The target was the short-chain dehydrogenase/reductase SDR from Vulcanisaeta moutnovskia.

Target sequence: MSKYAIPEMLRRSKGIIVNIASVAGIRPLPLAMPYSVSKAGLIMLTKSMAVEYGNRGIRVNAIAPGWVSTPMAVRAASAYGTTYEEFTKQFLQRIPLGRFADPTEIAKVVLFLASDDSSYMNGAVVVVDGAISIA

Starting minibinder sequence: SNFSFVFDDDFSITIVFDNDKKLSDKDIEKLLKMIEKYVIIRAEPTPETRKELEKLAEELNEENKKEGRPLVHRAGSGSRVFYIPQ

The predicted pose of the binder on its target:
């Protein structure tokens, strides 16, 4: 369900929204149903907002990251009862680029979506996952 | 900062940018800090990480207020609303 307050942007007739989704919203992950459903919902919301508010000068896009090398990835391994090394090995073999993304690689795509370089992109879901979701 | 964000109850971050200005190097650093704290494929943020994200969002609002830029606010219990005053 949408919780975003677009009225302020409508008064200004401009704005850029970038939603942080996940490949989990595109391809199911085991034992992550609430997360996957939430991210799938965010992807559809991105498209819906883009259609409804595009004529008001508001662009809405989503990025769908795969695995990112962050301190939270270490905590995720612990939550699954395994070591970070063991946790990451099972995913590295499935990632065609052979590594996790650096947070800066995600940030650069967000910055592109927030810039005039993407001025005709609206309702897009930009997958940044090293091709894990299609391998 | 030329952006703000809202972290909602269903594991989502929405980032709102003011289309009128380029992001500064400090803005980019803060965006990176947010991404480092949140972007994982399988797990929701811990309560501690949620507090850190909320604190960062408030810091951005305070900076934007001092510079006369848009603010993003969480409105009310059980919902998230952002407000960009002029």
């Amino acid at each position: 369900m949408s919780k975003y307050a677009i009225p302020e942007m409508l008064r200004r007739s401009k704005g850029i929204i970038v939603n942080i989704a996940s490949v989990a919203g595109i391809r199911p992950l085991p034992l992550a149903m609430p997360y996957s459903v939430s991210k799938a919902g965010l992807i559809m919301l991105t498209k819906s907002m883009a259609v409804e508010y595009g004529n008001r000068g508001i662009r809405v896009n989503a990025i769908a990251p795969g695995w990112v090398s962050t301190p939270m990835a270490v905590r995720a391994a612990s939550a699954y009862g395994t070591t970070y090394e063991e946790f990451t090995k099972q995913f590295l073999q499935r990632i065609p680029l052979g590594r996790f993304a650096d947070p800066t690689e995600i940030a650069k795509v967000v910055l592109f979506l927030a810039s005039d370089d993407s001025s005709y992109m609206n309702g897009a879901v930009v997958v940044v996952d090293g091709a894990i979701s299609i391998a | 900062s030329n952006f703000s964000f809202v972290f909602d109850d269903d594991f989502s971050i929405t980032i709102v940018f003011d289309n009128d200005k380029k992001l500064s190097d400090k803005d980019i650093e803060k965006l990176l800090k947010m991404i480092e704290k949140y972007v994982i494929i399988r797990a929701e943020p811990t309560p501690e990480t949620r507090k850190e994200l909320e604190k960062l969002a408030e810091e951005l609002n305070e900076e934007n207020k001092k510079e006369g830029r848009p603010l993003v606010h969480r409105a009310g219990s059980g919902s998230r609303v952002f407000y960009i005053p002029q």

All structures, and every gain, loss or neutral effect described here, were estimated by computation rather than measured.

The first round combined I13L, in the binder's second strand, with V39F, in its first helix, and predicted affinity increased greatly. L13 retained the backbone hydrogen bonding and packing that isoleucine had with target I20. F39 kept valine's contacts with target P65 and V68 and also reached I106, suggesting that the larger ring filled this hydrophobic patch more completely. However, the pose shifted, binder S12 replaced F11 as a hydrogen-bond partner of target K39, and neither substitution was tested alone. Both were carried forward into the parent sequence, the running best against which each variant was compared.

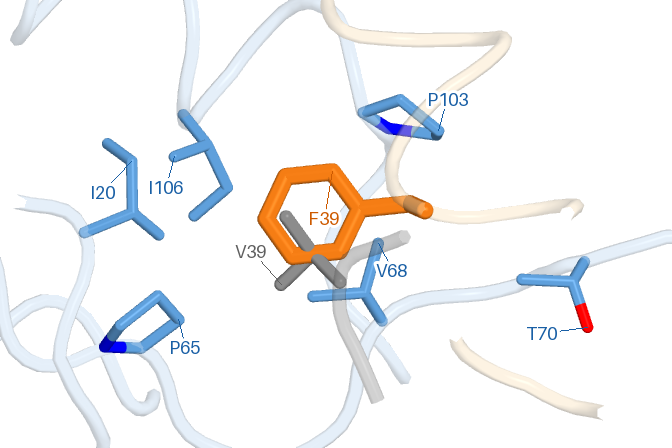
V39F near target P65, V68 and I106, with the old side chain in gray, the new one in orange and target residues in blue. These views use one predicted model apiece and draw its polar contacts as dashes; the text counts only contacts that most of the models share.

Round 2 introduced the binder loop substitutions G76H and I84V, which left predicted affinity essentially unchanged. Position 76 had no persistent target contact with either side chain, while position 84 traded a glancing contact with target Y53 for similarly marginal ones with Y4, A5 and I6. The parent sequence was retained.

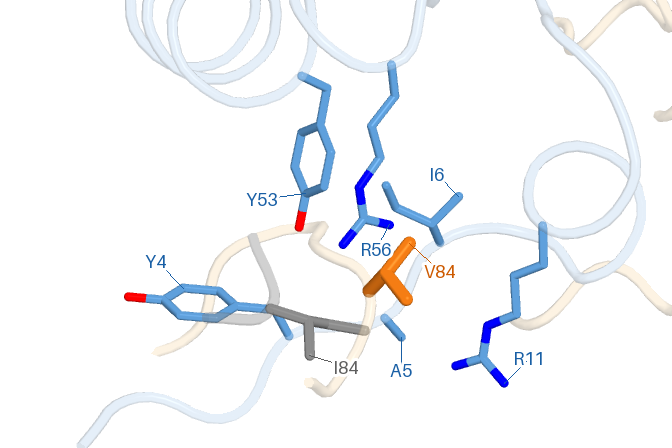
I84V near target Y4, A5, I6 and Y53, with the old binder superposed on the new pose.

In round 3, V16I with Y38E was strongly disfavored by the calculation and was discarded. Binder V16 had rested against target M9, and binder Y38 against target I20, but the variant could not be placed reliably. Replacing an aromatic ring with a carboxylate beside a hydrophobic residue was a plausible cause, although an effect of V16I could not be excluded.

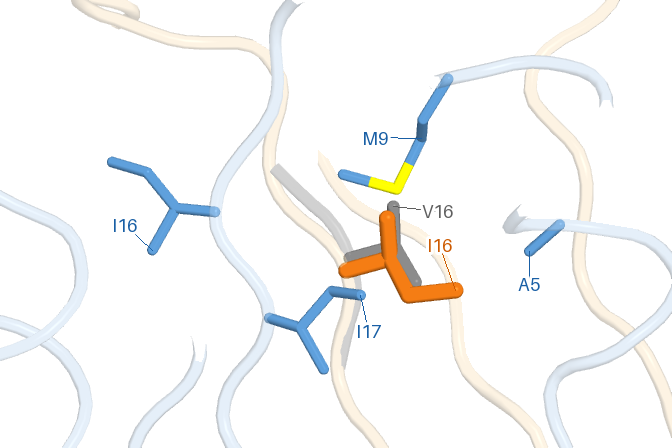
V16I with target A5, M9, I16 and I17.

Round 4 tested F17M alone, and predicted affinity decreased. From the binder's second strand, F17 had contacted target I16, V18, V110 and A114. Methionine preserved the backbone pairing with target I16 but packed only against A114, suggesting that a slender, flexible chain covered this nonpolar surface less well than a ring. F17 was kept.

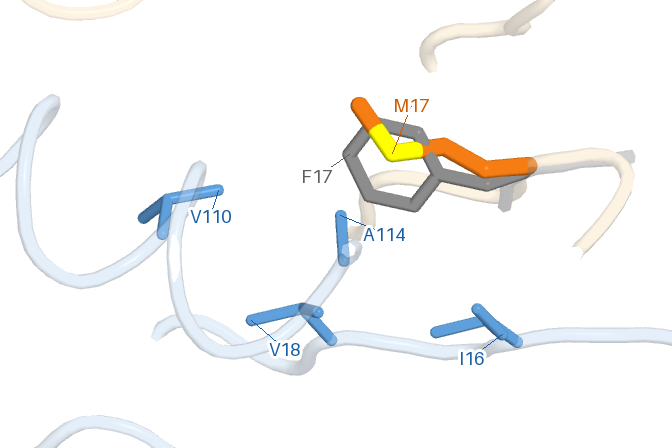
F17M among target I16, V18, V110 and A114.

The round 5 variant, S79F with Q86D, underperformed markedly in silico and was dropped. Binder loop residues S79 and Q86 had only grazed target S2 and R56, respectively, and their replacements made no lasting contact. Such small losses did not account for so large an effect.

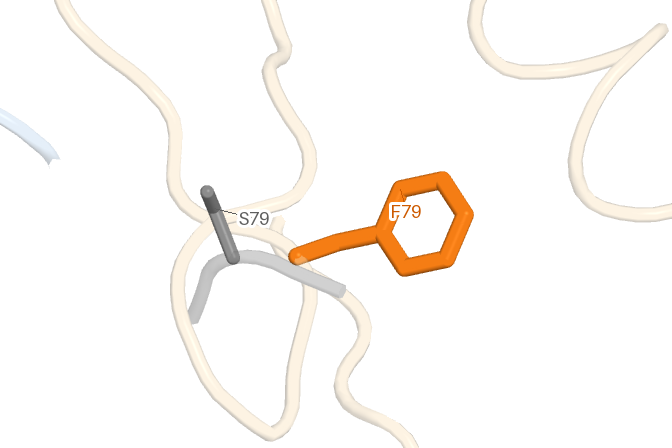
S79F with the old binder overlaid on the new pose and no target residue near enough to show.

Round 6 paired D20G with R80A, both in binder loops, and predicted affinity fell sharply. D20 had lain against target K14, a contact that glycine lost, whereas position 80 had no steady partner before or after. Removing an acidic group near a lysine, or loosening the loop, may have contributed, but the two substitutions were not separated. Neither was adopted.

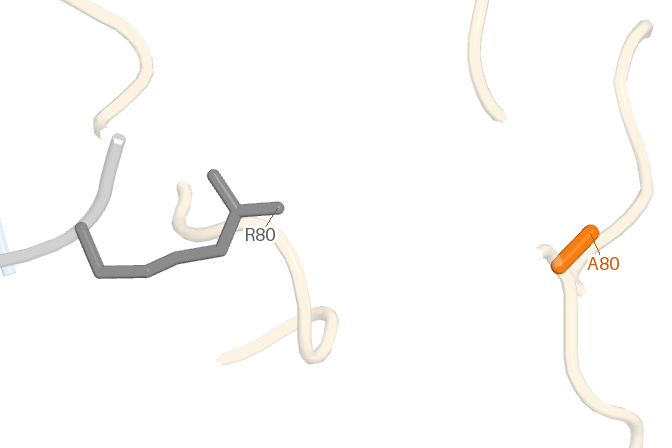
R80A with the old binder superposed on the new pose and no target residue in drawing range.

E44P, in round 7, was disfavored by the calculation. Binder loop residue E44 had packed against target M72 and formed a salt bridge with target R75, and proline did neither. New contacts elsewhere, including a hydrogen bond from binder Y38 to target K39, apparently failed to compensate. The parent sequence kept its glutamate.

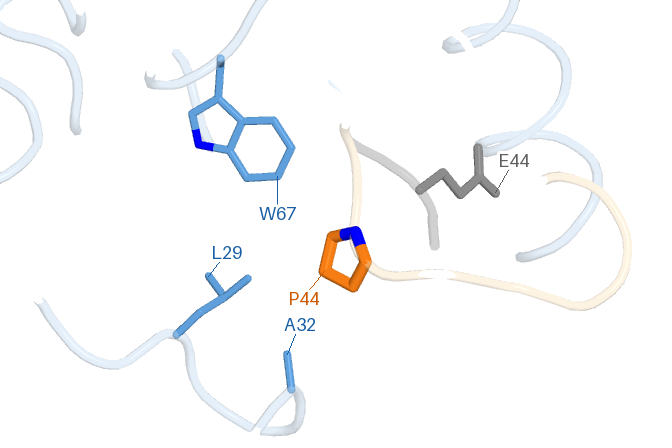
E44P near target L29, A32 and W67, with the old binder overlaid on the new pose.

Round 8 combined L13M and A75D, and the calculation rated the pair about level with the parent sequence. Like leucine, binder M13 paired with the backbone of target I20 and packed against it, consistent with some latitude among nonpolar side chains here. Binder position 75 lost its contact with target Y4, while the shifted pose brought binder V6 onto target I6. Neither substitution was carried forward.

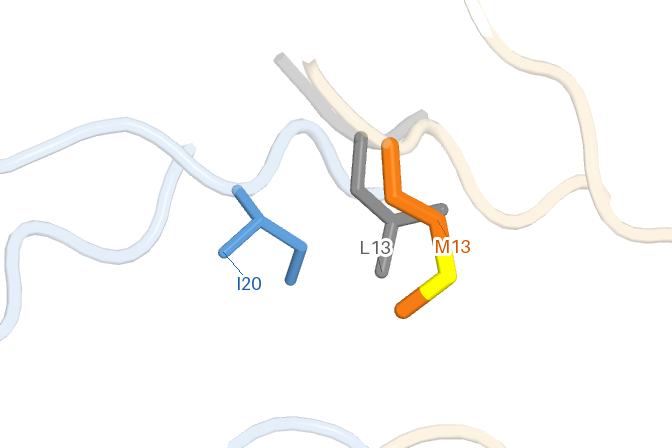
L13M beside target I20.

In round 9, A43Y with R69Q was neutral in silico. A43, in the binder's first helix, had touched target T70 and M72, whereas tyrosine met only T70 despite its bulk. Binder position 69 had no regular partner in either form, and the parent sequence stood.

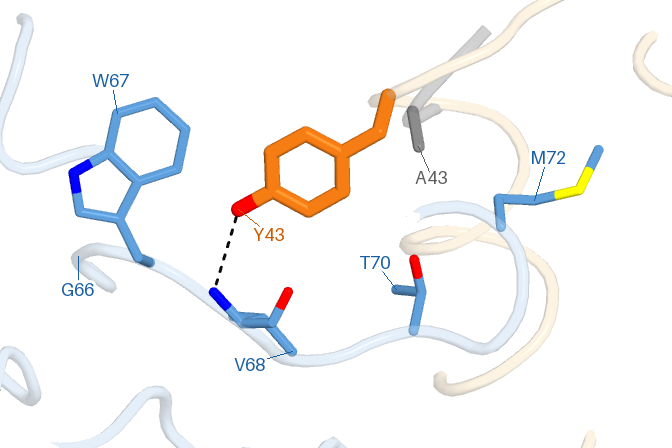
A43Y with target W67, V68, T70 and M72.

Round 10 introduced I35R, which caused a large decrease in predicted affinity. I35 had projected from the binder's first helix onto target A107 and V110, and with arginine there was no dependable model of the complex. A long, charged side chain was probably incompatible with this nonpolar surface. The substitution was rejected.

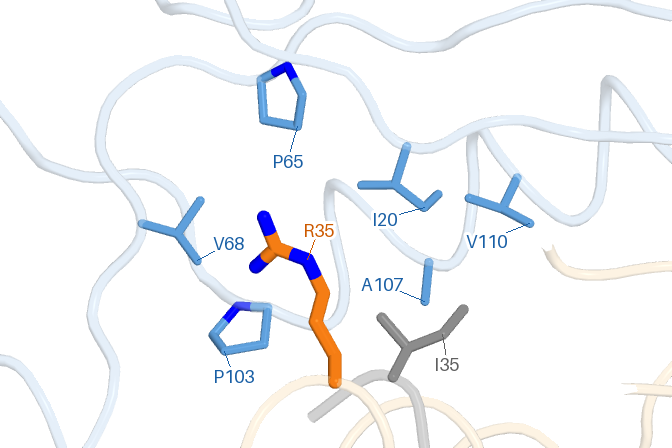
I35R among target I20, P103, A107 and V110.

Y83L, tested in round 11, underperformed the parent sequence in silico and was set aside. Neither side chain at this binder loop position held a steady target contact. The pose moved and new contacts appeared, including binder P85 with target W67, but these did not explain the decline.

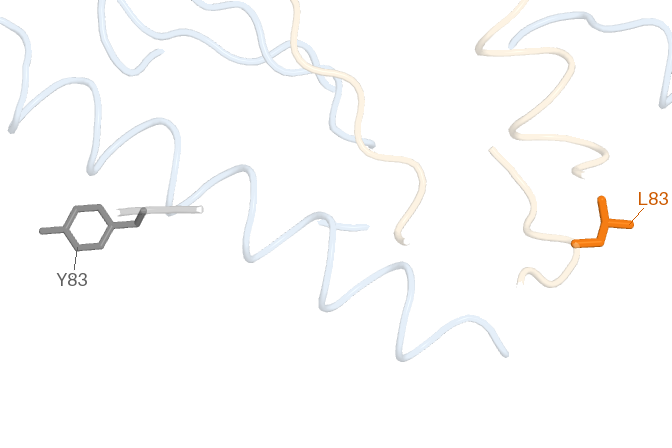
Y83L with the old binder laid over the new pose and no target residue close enough to draw.

Round 12 made the substitution I15Q, which the calculation strongly disfavored. In the binder's second strand, I15 had paired with the backbone of target V18 while its side chain met target V110. The variant yielded no trustworthy pose, possibly because burying a polar amide at this hydrophobic site was costly. Isoleucine was retained.

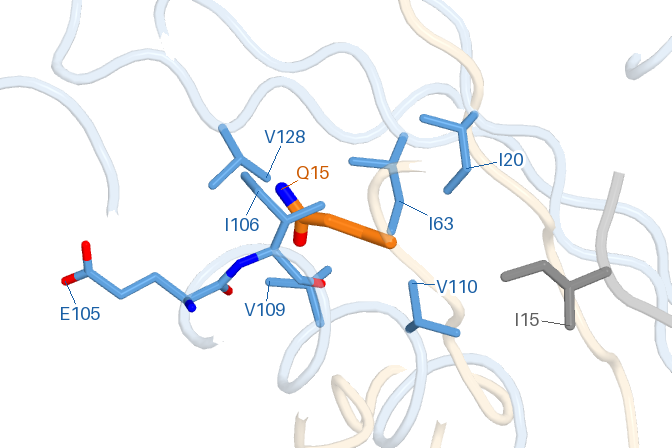
I15Q near target I20, I106, V109 and V110, with the variant superposed on the earlier design's pose.

With N19P in round 13, predicted affinity increased. In the loop following the binder's second strand, proline contacted the same target residues as asparagine had, namely K14, G15 and I16, although the pose shifted. The contacts thus offered no direct explanation, but proline's restricted backbone may have held the loop in a suitable shape. N19P joined I13L and V39F in the parent sequence.

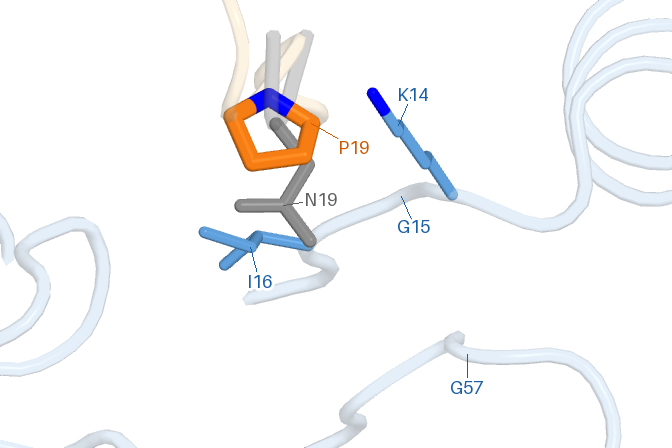
N19P alongside target K14, G15 and I16.

Round 14 tested G78P, which underperformed in silico by a wide margin and was not kept. Binder loop position 78 had no consistent target contact with either residue, yet binder F39 lost its packing against target I20. The effect was presumably indirect, perhaps because the loop needed a backbone conformation open to glycine but closed to proline.

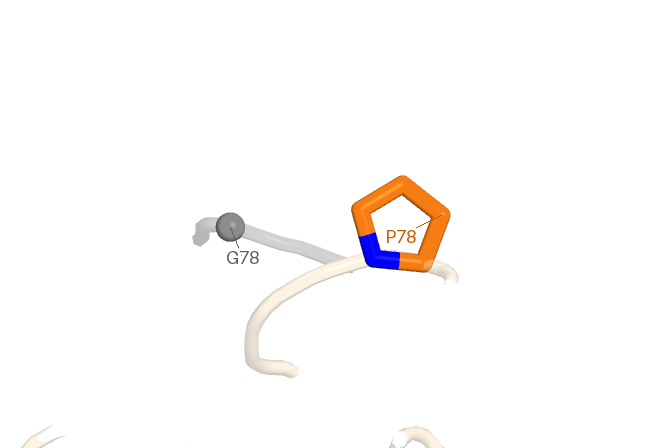
G78P with the old binder overlaid on the new pose and no target residue within drawing distance.

In round 15, S12V and L31I together lowered predicted affinity substantially. In the binder's second strand, valine gave up serine's hydrogen bond to target K39 and packed against L42 instead. In the first helix, isoleucine only brushed target L111, on which leucine had rested. The pose also shifted, separating binder D10 from target S38 and binder I15 from target I20 and V110. Either substitution could have driven these losses, and both were discarded.

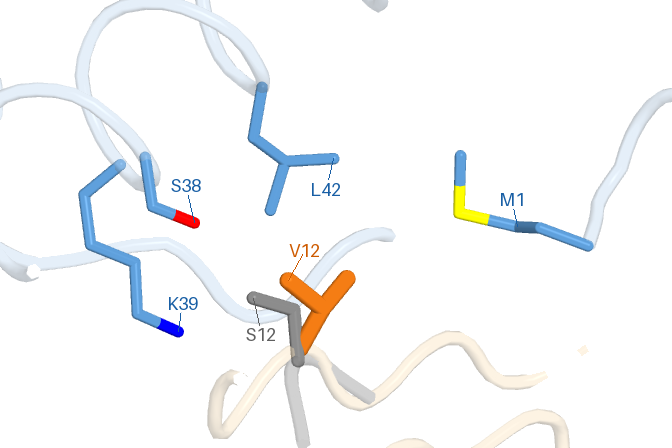
S12V with target S38, K39 and L42.

Round 16 introduced K65A, and predicted affinity stayed about the same. This position in the binder's second helix had no sustained target contact as lysine or alanine. Elsewhere, binder P70 and H73 gained contacts with target R12 and E8, respectively, while binder I15 lost its packing against target I20. The parent sequence was left unchanged.

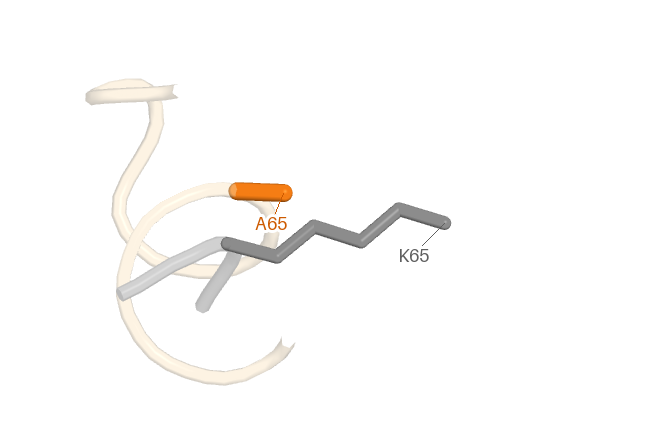
K65A, with no target residue near enough to be shown.

The best design overall was the round 13 variant, which carried I13L, V39F and N19P. It far outperformed the starting minibinder in silico, and its interface was modelled with confidence.

Final sequence: SNFSFVFDDDFSLTIVFDPDKKLSDKDIEKLLKMIEKYFIIRAEPTPETRKELEKLAEELNEENKKEGRPLVHRAGSGSRVFYIPQ

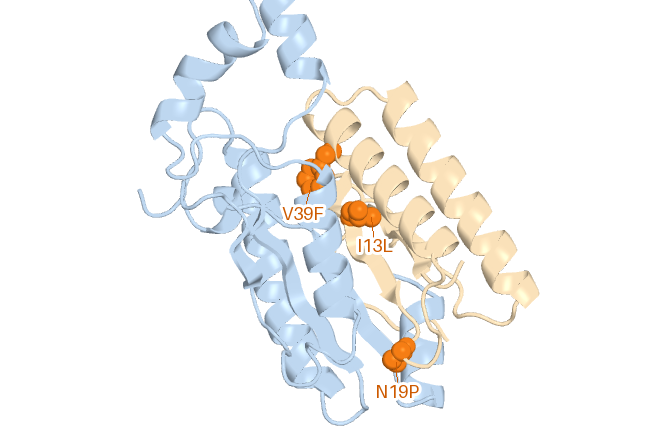
The whole final complex, with the target in pale blue, the binder in pale orange and side chains that differ from the start as orange spheres.

Taken together, the predictions favored a binder that paired a strand with the target and laid a helix over the adjoining hydrophobic surface. Binder positions 13, 15 and 17 formed backbone hydrogen bonds with target I20, V18 and I16, respectively. Leucine or, apparently, methionine suited position 13, while isoleucine was preferred to glutamine at 15 and phenylalanine to methionine at 17. On the binder helix, the favored design placed aliphatic L31 and I35 against target A107, V110 and L111, aromatic Y38 against target I20, and F39 across target I20, P65, V68 and I106. Around this core it had proline at 19, a serine hydroxyl at 12 for target K39, and acidic residues at 18, 20 and 44 for target R12, K14 and R75, although among these only positions 19 and 44 were varied alone. The calculations argued against polar or charged side chains at binder positions 15 and 35, proline at 44 or 78, and leucine at 83. Binder loop positions without a steady target contact were therefore not necessarily free to change.